Computed effects of substitutions in a nanobody directed at a bacterial type-4 uracil-DNA glycosylase

The surface covered by this nanobody is a mostly polar patch of a bacterial type-4 uracil-DNA glycosylase, an enzyme that removes uracil from DNA. It combines the enzyme's amino terminus, an exposed loop carrying an acidic residue, and the end of a helix with the loop that follows it. Every structure described here, and every gain, loss or absence of effect, was computed and not measured.

Target sequence: MDSLTEIARQVSNCTDCPLNKTRTNTVPGDGPETASIMIIGEAPGYNEDQQGRPFVGAAGRLLDQLLRSIDMKREEVFITNTVKCRPINNRDPLLDETAACKKYLDRQINLISPQVIVTLGRYALSAFMPNAKISNVRGIAQNVNNQIVFPIYHPAAALRQNKFRQIISEDMQKLSTLLNSKGDPGPDDNDPKSQQLSMF
Starting nanobody sequence: QVQLQESGGGLVQPGGSLRLSCAASGSTINNNDVGWYRQAPGKQREPVAISKRNGYLNYAEPVKGRFTISRDNAQNKVYLQMNSLKPEDTAVYYCWLLVGRTRTESWGQGTQVTVSS

Predicted starting complex, target first:
């Protein structure tokens, strides 16, 4: 049986791209297989590399505050990045690095089957919508191959510029509204093509 | 209140086949995870085959290539086709549903499968 534990084990031994040579620890992700929300960032930073856990630095603490602002706890969601190993000096990952690591992200998405994927920043967004401009789609639920994707700016942007903090906070409130309206179950329904209709 | 009703269990010789069926009511299986678990005497309940809401199929290693999970969303049913059965497959088989939105699990009462000569 495939599982998040098995993926994490394979990630810890992975040598499929050059990032393996400079990482301290891999960062496969954290959270339950039953999570309804999957949060996907770009790459591990220094603190994440040292601890083997996602989003444990300053951007991670802001992410925790944002989740609490919509009555969600970190342990209720699954958090990961498009690459599982830290790029040296926190550079952006290269396309071949992301491609080599994509198999783990795809397996995580399949195992979790989340109701909503929240992308943090343009690199995570490009894994789902390569031609989209984050400024045009952030805060708006997107349907990508029957998966709801909700793009927001990366919390790290808010650490650099106050204007992003307010934008991200407003987008989190839109996410909360989306989750509450999507949560209503339809009646028992023998038509498998019927979907609960919600624009989010 | 979700209800799951299994059928199709029974006694079969090694190498034989059975098809389990699970009828769901109180919730659609569409857009939810569904599957089969089993519990052999003296062992913990274990997953056998899971059909995720996105169409991904996850099988336990001992059953890969022998068992096939499928669903009929129109009839709100889940199936487990079990081929090349072995004595080690002897267990109570449980239908399982996870409502992904609320993360609420529902279980059937179970159906006995016995593989013996």
């Amino acid at each position: 049986m495939d599982s998040l534990t098995e993926i994490a084990r394979q990630v810890s031994n992975c040598t499929d791209c050059p990032l393996n040579k400079t990482r301290t620890n891999t960062v496969p992700g954290d959270g339950p297989e039953t999570a309804s929300i999957m949060i996907i960032g770009e790459a591990p930073g220094y603190n994440e590399d040292q601890q083997g856990r996602p989003f444990v630095g300053a951007a991670g603490r802001l992410l925790d505050q944002l989740l609490r602002s919509i009555d969600m706890k970190r342990e209720e969601v699954f958090i990961t990045n498009t690459v599982k190993c830290r790029p040296i000096n926190n550079r952006d990952p290269l396309l071949d690095e992301t491609a080599a690591c994509k198999k783990y992200l795809d397996r995580q998405i399949n195992l979790i089957s989340p109701q909503v994927i929240v992308t943090l920043g343009r690199y995570a967004l490009s894994a789902f919508m390569p031609n989209a401009k984050i400024s045009n789609v952030r805060g708006i639920a997107q349907n990508v191959n029957n998966q709801i994707v909700f793009p927001i700016y990366h919390p790290a942007a808010a650490l650099r510029q106050n204007k992003f903090r307010q934008i991200i906070s407003e987008d989190m409130q839109k996410l909360s509204t989306l989750l509450n309206s999507k949560g209503d179950p339809g009646p028992d329904d023998n038509d498998p093509k019927s979907q609960q209709l919600s624009m989010f | 209140q979700v209800q799951l009703q299994e059928s199709g269990g029974g006694l079969v010789q090694p190498g034989g086949s059975l098809r389990l069926s699970c009828a769901a009511s109180g919730s659609t299986i569409n857009n939810n995870d569904v599957g089969w678990y089993r519990q052999a005497p003296g062992k913990q309940r274990e997953p056998v085959a899971i059909s995720k809401r996105n169409g991904y199929l996850n099988y336990a290693e001992p059953v890969k290539g022998r068992f096939t999970i499928s669903r009929d969303n129109a009839q709100n049913k889940v199936y487990l086709q079990m081929n090349s059965l072995k004595p080690e497959d002897t267990a109570v088989y449980y239908c399982w549903l996870l409502v992904g939105r609320t993360r609420t699990e529902s279980w059937g009462q179970g159906t006995q499968v016995t593989v013996s000569s």

Residues are numbered sequentially along each chain, not by an antibody scheme. In the starting model, CDR2 of the binder supplied most of the contacts. Its K52, R53 and N54 lay against target residues N110, L111, S113 and P114, Y56 packed on N110, and N58 reached M1 and D2, with framework residue P47 also on M1. From CDR3, L98 and R103 packed on target T34, while R101 lay along K182, G183 and D184. Each design below was compared with the incumbent, the best design up to that point.

The first design carried N58S, in CDR2. N58 packed on target M1 and D2, and its side chain hydrogen-bonded to the backbone of D2. The substitution was predicted to be strongly deleterious, and the starting design remained the incumbent. No reliable placement of S58 on the target was obtained. Serine is shorter and lacks the amide group, so it probably could not replace the asparagine's contacts.

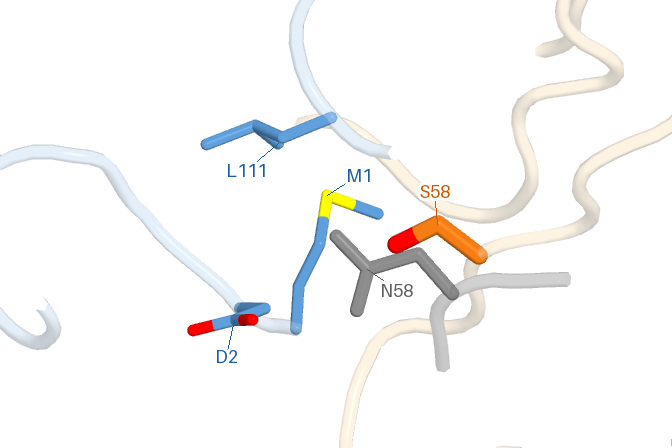
Close-up of N58S, with the old side chain in gray, the new one in orange and target residues M1, D2 and L111 in blue. Only one of the repeated predictions is pictured each time, with dashes for its possible hydrogen bonds; the text counts only contacts that most of the models share.

The next design carried N30S, in CDR1. N30 made no lasting contact with the target. The calculation found the substitution neutral, and the incumbent was kept. S30 made no lasting contact either, which is consistent with a position that contributes little to the interface.

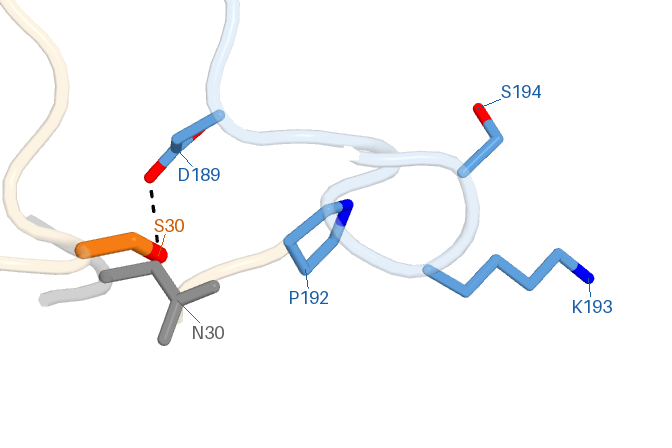
Close-up of N30S near target residues D189, P192, K193 and S194.

Y56S followed, in CDR2, where Y56 packed on target N110. Predicted affinity decreased greatly, and the substitution was not retained. The model could not place S56 with confidence. The likely reason is the loss of a large aromatic surface that a small hydroxyl side chain cannot replace.

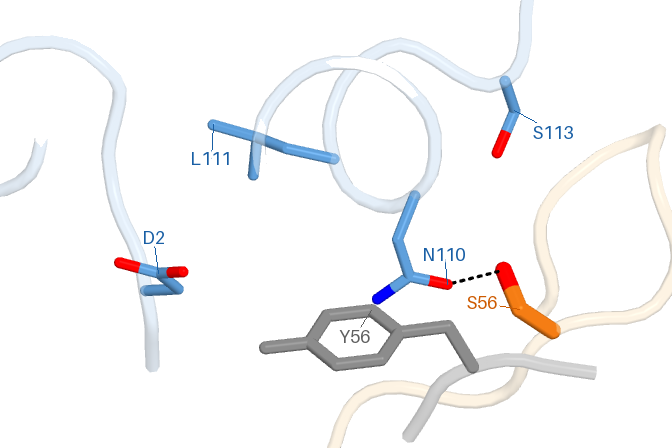
Close-up of Y56S near target residues D2, N110, L111 and S113.

D33S was then made in CDR1. D33 of the binder only grazed target S113. This substitution was predicted to be strongly beneficial, and the design carrying S33 became the incumbent. S33 itself had no lasting contact, but the binding pose shifted. K52 now formed a salt bridge with target E33, and R103 hydrogen-bonded to T34 and packed on E76, while R101 left G183. Removing a negative charge that had no partner, close to an acidic part of the target, may explain the gain.

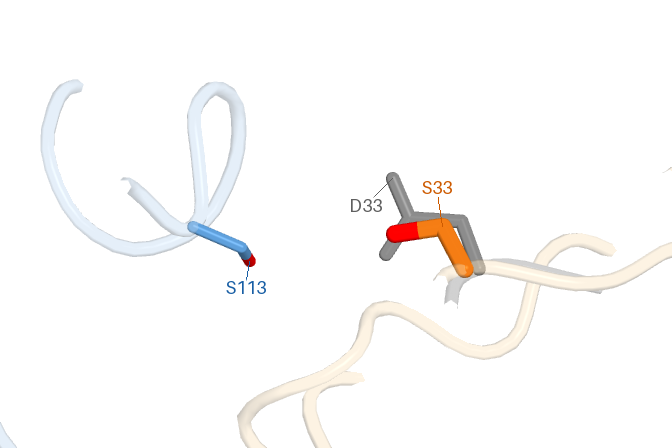
Close-up of D33S near target residue S113.

The following design combined R53F and N58D, both in CDR2. In the incumbent, R53 packed on target S113 and Q115 and hydrogen-bonded to Q115 and to the backbone of P114, while N58 packed on M1 and hydrogen-bonded to the backbone of D2. The pair was strongly disfavored by the calculation, so the incumbent stood. Neither new side chain could be placed reliably. Phenylalanine cannot form the arginine's hydrogen bonds, and aspartate brings a negative charge toward D2, but the two effects cannot be separated.

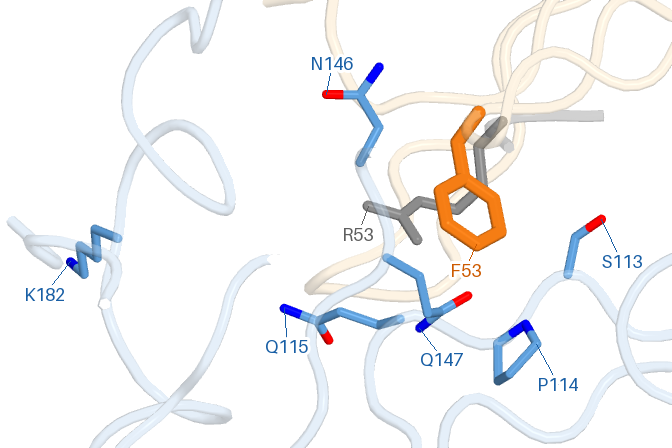
Close-up of R53F near target residues S113, P114, Q115, N146, Q147 and K182.

N54T and R103W were introduced together. N54, in CDR2, hydrogen-bonded to target N110 and S113; R103, in CDR3, hydrogen-bonded to T34 and packed on T34 and E76. The combination was predicted to be strongly deleterious and was dropped. T54 kept S113 but lost N110. W103 spread over T34, A35, S36 and Q115 but left E76, and the K52 salt bridge with E33 disappeared. Tryptophan adds surface but no positive charge, a plausible though unisolated cause.

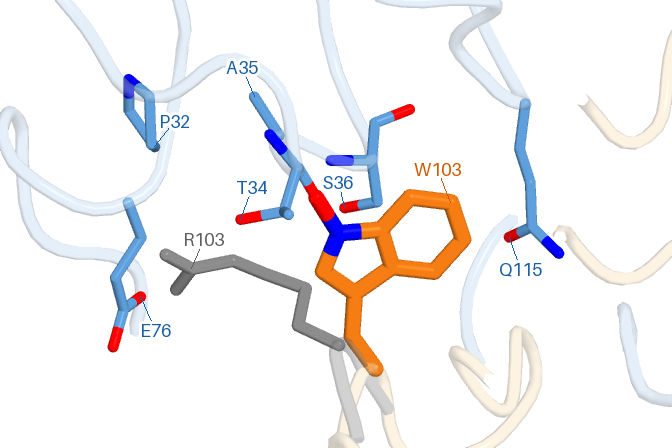
Close-up of R103W near target residues P32, T34, A35, S36, E76 and Q115.

A CDR3 pair, R101K and R103Y, came next. R101 packed on target Q115 and hydrogen-bonded to the backbone of N180, and R103 held T34 and E76. Predicted affinity decreased, less severely than for the previous pair, and the incumbent was unchanged. K101 moved to L179 and N180, with its backbone bonded to S36. Y103 covered T34, A35, S36 and Q115 and bonded to the backbone of S113. These contacts are numerous and do not explain the loss, although Y103 no longer touched E76.

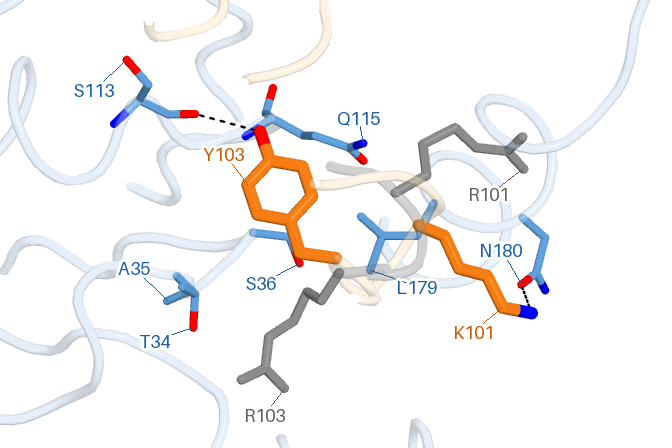
Close-up of R101K and R103Y near target residues T34, A35, S36, S113, Q115, L179 and N180.

S33N in CDR1 was paired with N58D in CDR2. S33 had no lasting contact, whereas N58 packed on target M1 and bonded to the backbone of D2. The design was predicted to be strongly deleterious and was set aside. Neither residue could be placed with confidence. An added negative charge near D2 may have contributed, but N33 was never tested without it.

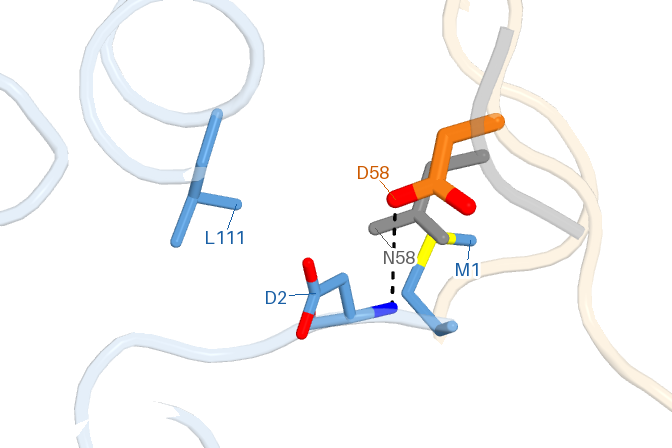
Close-up of N58D near target residues M1, D2 and L111.

Y56N and R103N were then combined. Y56 packed on target N110, and R103 hydrogen-bonded to T34 and packed on T34 and E76. The calculation disfavored this pair strongly, leaving the incumbent in place. No trustworthy pose was found for either asparagine. The design gave up an aromatic ring and a positive charge at once, and the result cannot be divided between them.

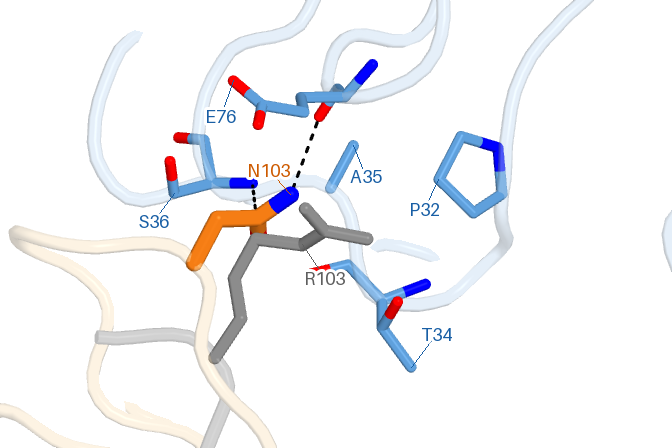
Close-up of R103N near target residues P32, T34, A35, S36 and E76.

The next design joined N54T to R103L. N54 hydrogen-bonded to target N110 and S113, and R103 engaged T34 and E76. A large decrease in predicted affinity followed, and the pair was not carried forward. T54 kept only S113, L103 kept only packing on T34, and Y56 gained contact with L111. Leucine cannot hydrogen-bond through its side chain or offer charge near E76, which may account for part of the loss.

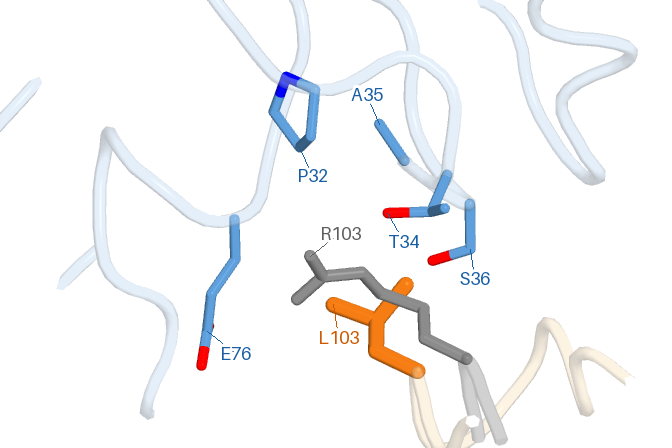
Close-up of R103L near target residues P32, T34, A35, S36 and E76.

N54W and R103S were tested as a pair, replacing the asparagine that bonded to target N110 and S113 and the arginine that held T34 and E76. The pair was predicted to be strongly deleterious, and the incumbent remained. W54 packed on S113 and bonded to the backbone of P114, and S103 bonded to the backbones of T34 and S36. R53 lost its bond to P114, and K52 its salt bridge with E33. The bulky tryptophan may have displaced its neighbors, but the pairing leaves this open.

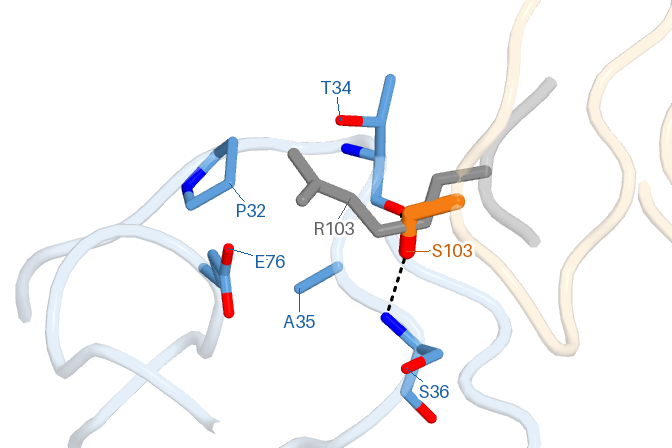
Close-up of R103S near target residues P32, T34, A35, S36 and E76.

R103K changed a single CDR3 residue, the arginine that hydrogen-bonded to target T34 and packed on T34 and E76. Despite the conserved charge, the calculation disfavored it strongly, and R103 was kept. The pose shifted, and K103 only grazed T34, S36 and E76. Positive charge alone therefore seems insufficient; arginine's larger, flat end group can form more hydrogen bonds and offers more surface for packing.

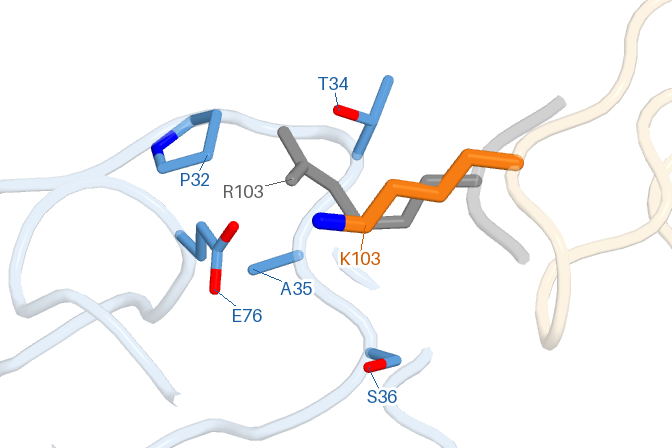
Close-up of R103K near target residues P32, T34, A35, S36 and E76.

S33H in CDR1 was combined with R101I in CDR3. S33 had no lasting contact, while R101 packed on target Q115 and bonded to the backbone of N180. The pair was predicted to be beneficial, and the design with H33 and I101 became the incumbent. H33 packed on S113, and I101 on Q115 and F200, although the shifted pose lost the salt bridge between K52 and E33. Histidine adds surface and isoleucine suits a hydrophobic neighbor such as F200, but the gain belongs to the pair.

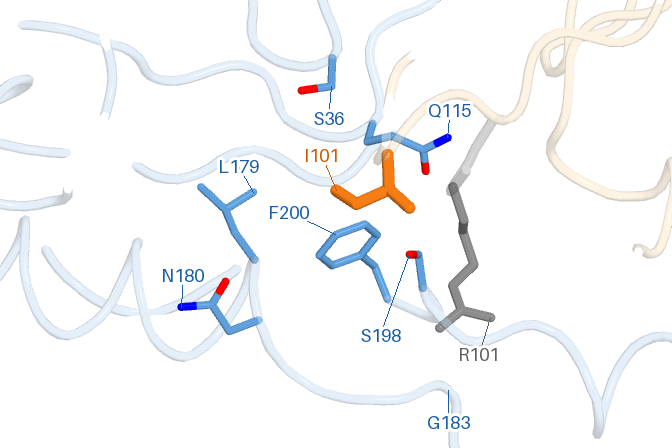
Close-up of R101I near target residues S36, Q115, L179, N180, G183, S198 and F200.

N54R and R103H were introduced into this new incumbent, where N54 still bonded to target N110 and S113 and R103 packed on T34, A35 and E76. Predicted affinity decreased, and the incumbent stood. R54 moved to the backbones of P114 and N146 and packed on Q147, while H103 kept only T34. K52 regained its salt bridge with E33. The longer R54 no longer met N110 or S113, a possible cause alongside the change at 103.

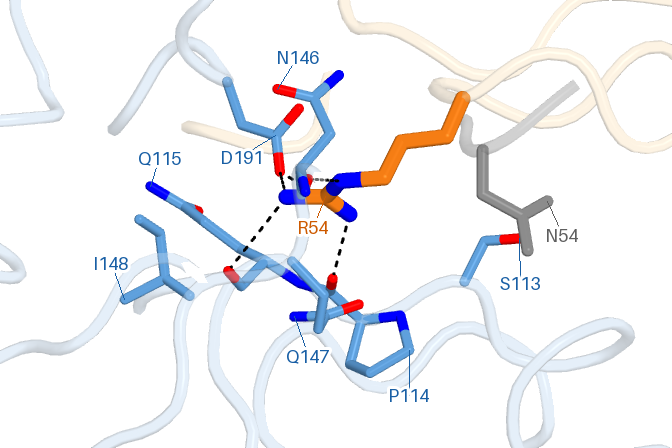
Close-up of N54R near target residues S113, P114, Q115, N146, Q147, I148 and D191.

The CDR2 neighbors R53 and N54 were then changed together, as R53V and N54T. R53 packed on target S113 and Q115 and bonded to the backbone of P114; N54 bonded to N110 and S113. This design was predicted to be strongly deleterious and was discarded. V53 made no lasting contact, T54 retained only S113, and K52 no longer packed on L111. Valine is too short and nonpolar to replace arginine here, which probably explains part of the result.

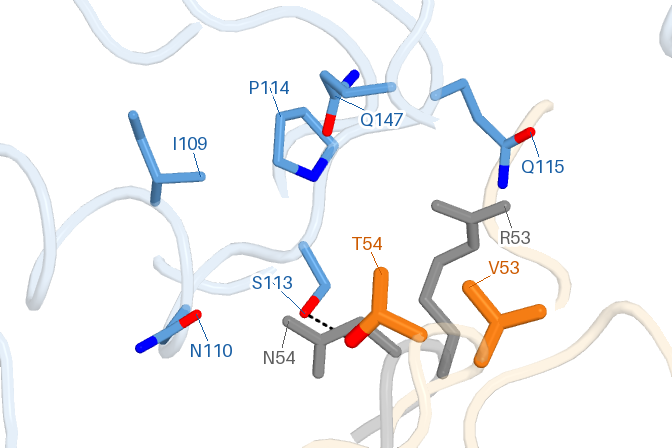
Close-up of R53V and N54T near target residues I109, N110, S113, P114, Q115 and Q147.

N32W in CDR1 was paired with I101L in CDR3. N32 only grazed target Q115, and I101 packed on Q115 and F200. The calculation strongly disfavored the pair, and neither change was kept. W32 merely skimmed Q115, K182, D184 and P185, while L101 moved to L179 and G183. H33 gained a bond to the backbone of I112, and K52 its salt bridge with E33. The bulk of tryptophan may have forced the shift, but no variant isolates it.

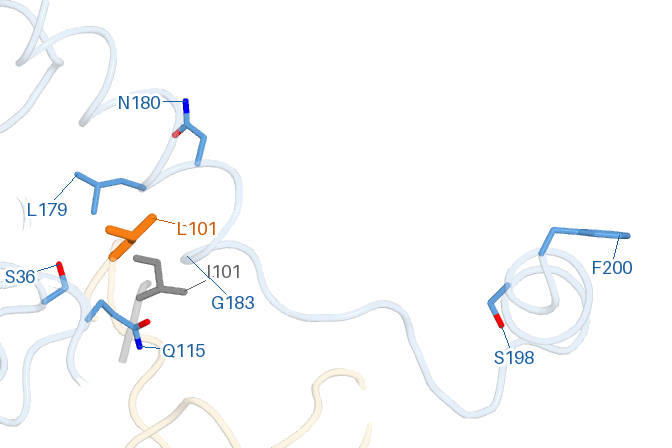
Close-up of I101L near target residues S36, Q115, L179, N180, G183, S198 and F200.

N32S tested the same CDR1 position by itself, replacing an asparagine that only grazed target Q115. It was predicted to be deleterious, and N32 was retained. S32 made no lasting contact, yet H33 bonded to the backbone of I112 and K52 regained its salt bridge with E33. The contacts do not explain this loss.

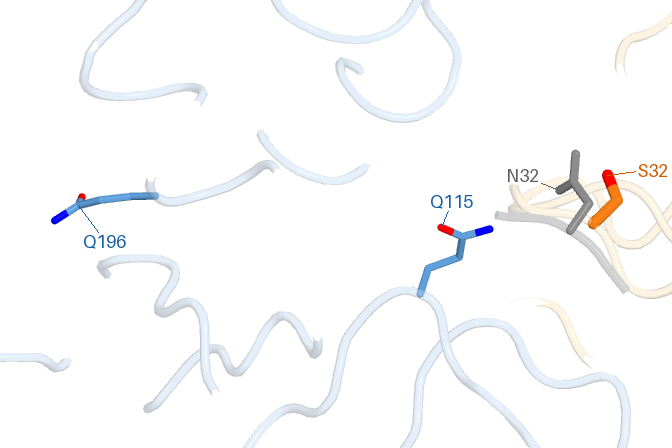
Close-up of N32S near target residues Q115 and Q196.

R103L was also made alone, in the incumbent whose R103 packed on target T34, A35 and E76. Predicted affinity decreased greatly, and the arginine stayed. L103 touched only T34, even as K52 formed its salt bridge with E33. Leucine's shorter, uncharged side chain probably cannot serve both T34 and the acidic E76.

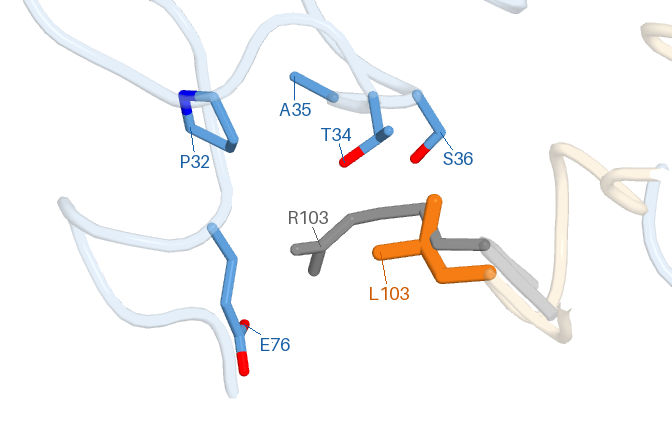
Close-up of R103L near target residues P32, T34, A35, S36 and E76.

The best design overall was therefore the one carrying H33 and I101, which differs from the starting nanobody by D33H and R101I. It was predicted to be far better than the start, with a confidently modelled interface.

Final nanobody sequence: QVQLQESGGGLVQPGGSLRLSCAASGSTINNNHVGWYRQAPGKQREPVAISKRNGYLNYAEPVKGRFTISRDNAQNKVYLQMNSLKPEDTAVYYCWLLVGITRTESWGQGTQVTVSS

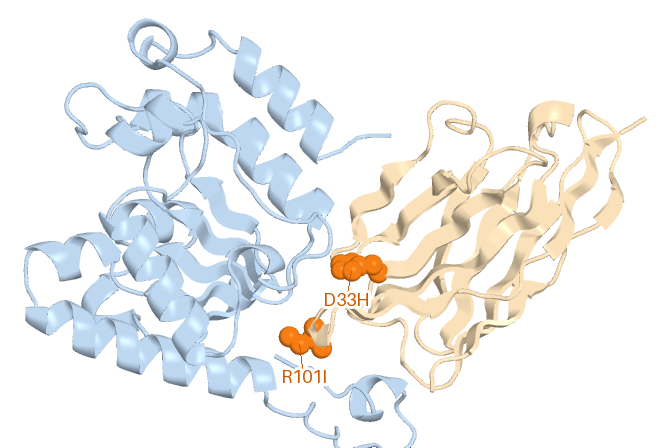
The whole final complex, with the target in pale blue, the binder in pale orange and the substituted side chains H33 and I101 as orange spheres.

Taken together, the predictions favor a binder that meets this polar patch with specific, well-fitted side chains. Position 103 needs arginine beside target T34 and E76: lysine and leucine each failed alone, and every other replacement lost in combination. Position 58 favors asparagine at M1 and D2, since serine alone was strongly deleterious; aspartate appeared only in losing pairs. Position 56 favors the aromatic tyrosine over N110 and L111, with serine clearly disfavored and asparagine tested only alongside another change.

At 53 and 54, arginine and asparagine remain the best supported choices for the stretch from N110 to Q115, though every alternative was tested in a pair. Position 33 should avoid aspartate. Serine was a large improvement by itself, and histidine did better still when isoleucine entered at 101, where a hydrophobic side chain can meet Q115 and F200. Position 32 favors asparagine for reasons the contacts do not show, while position 30 tolerates serine. Finally, the salt bridge between K52 and target E33 is a poor guide by itself, because it appeared in several losing designs and was absent from the best one.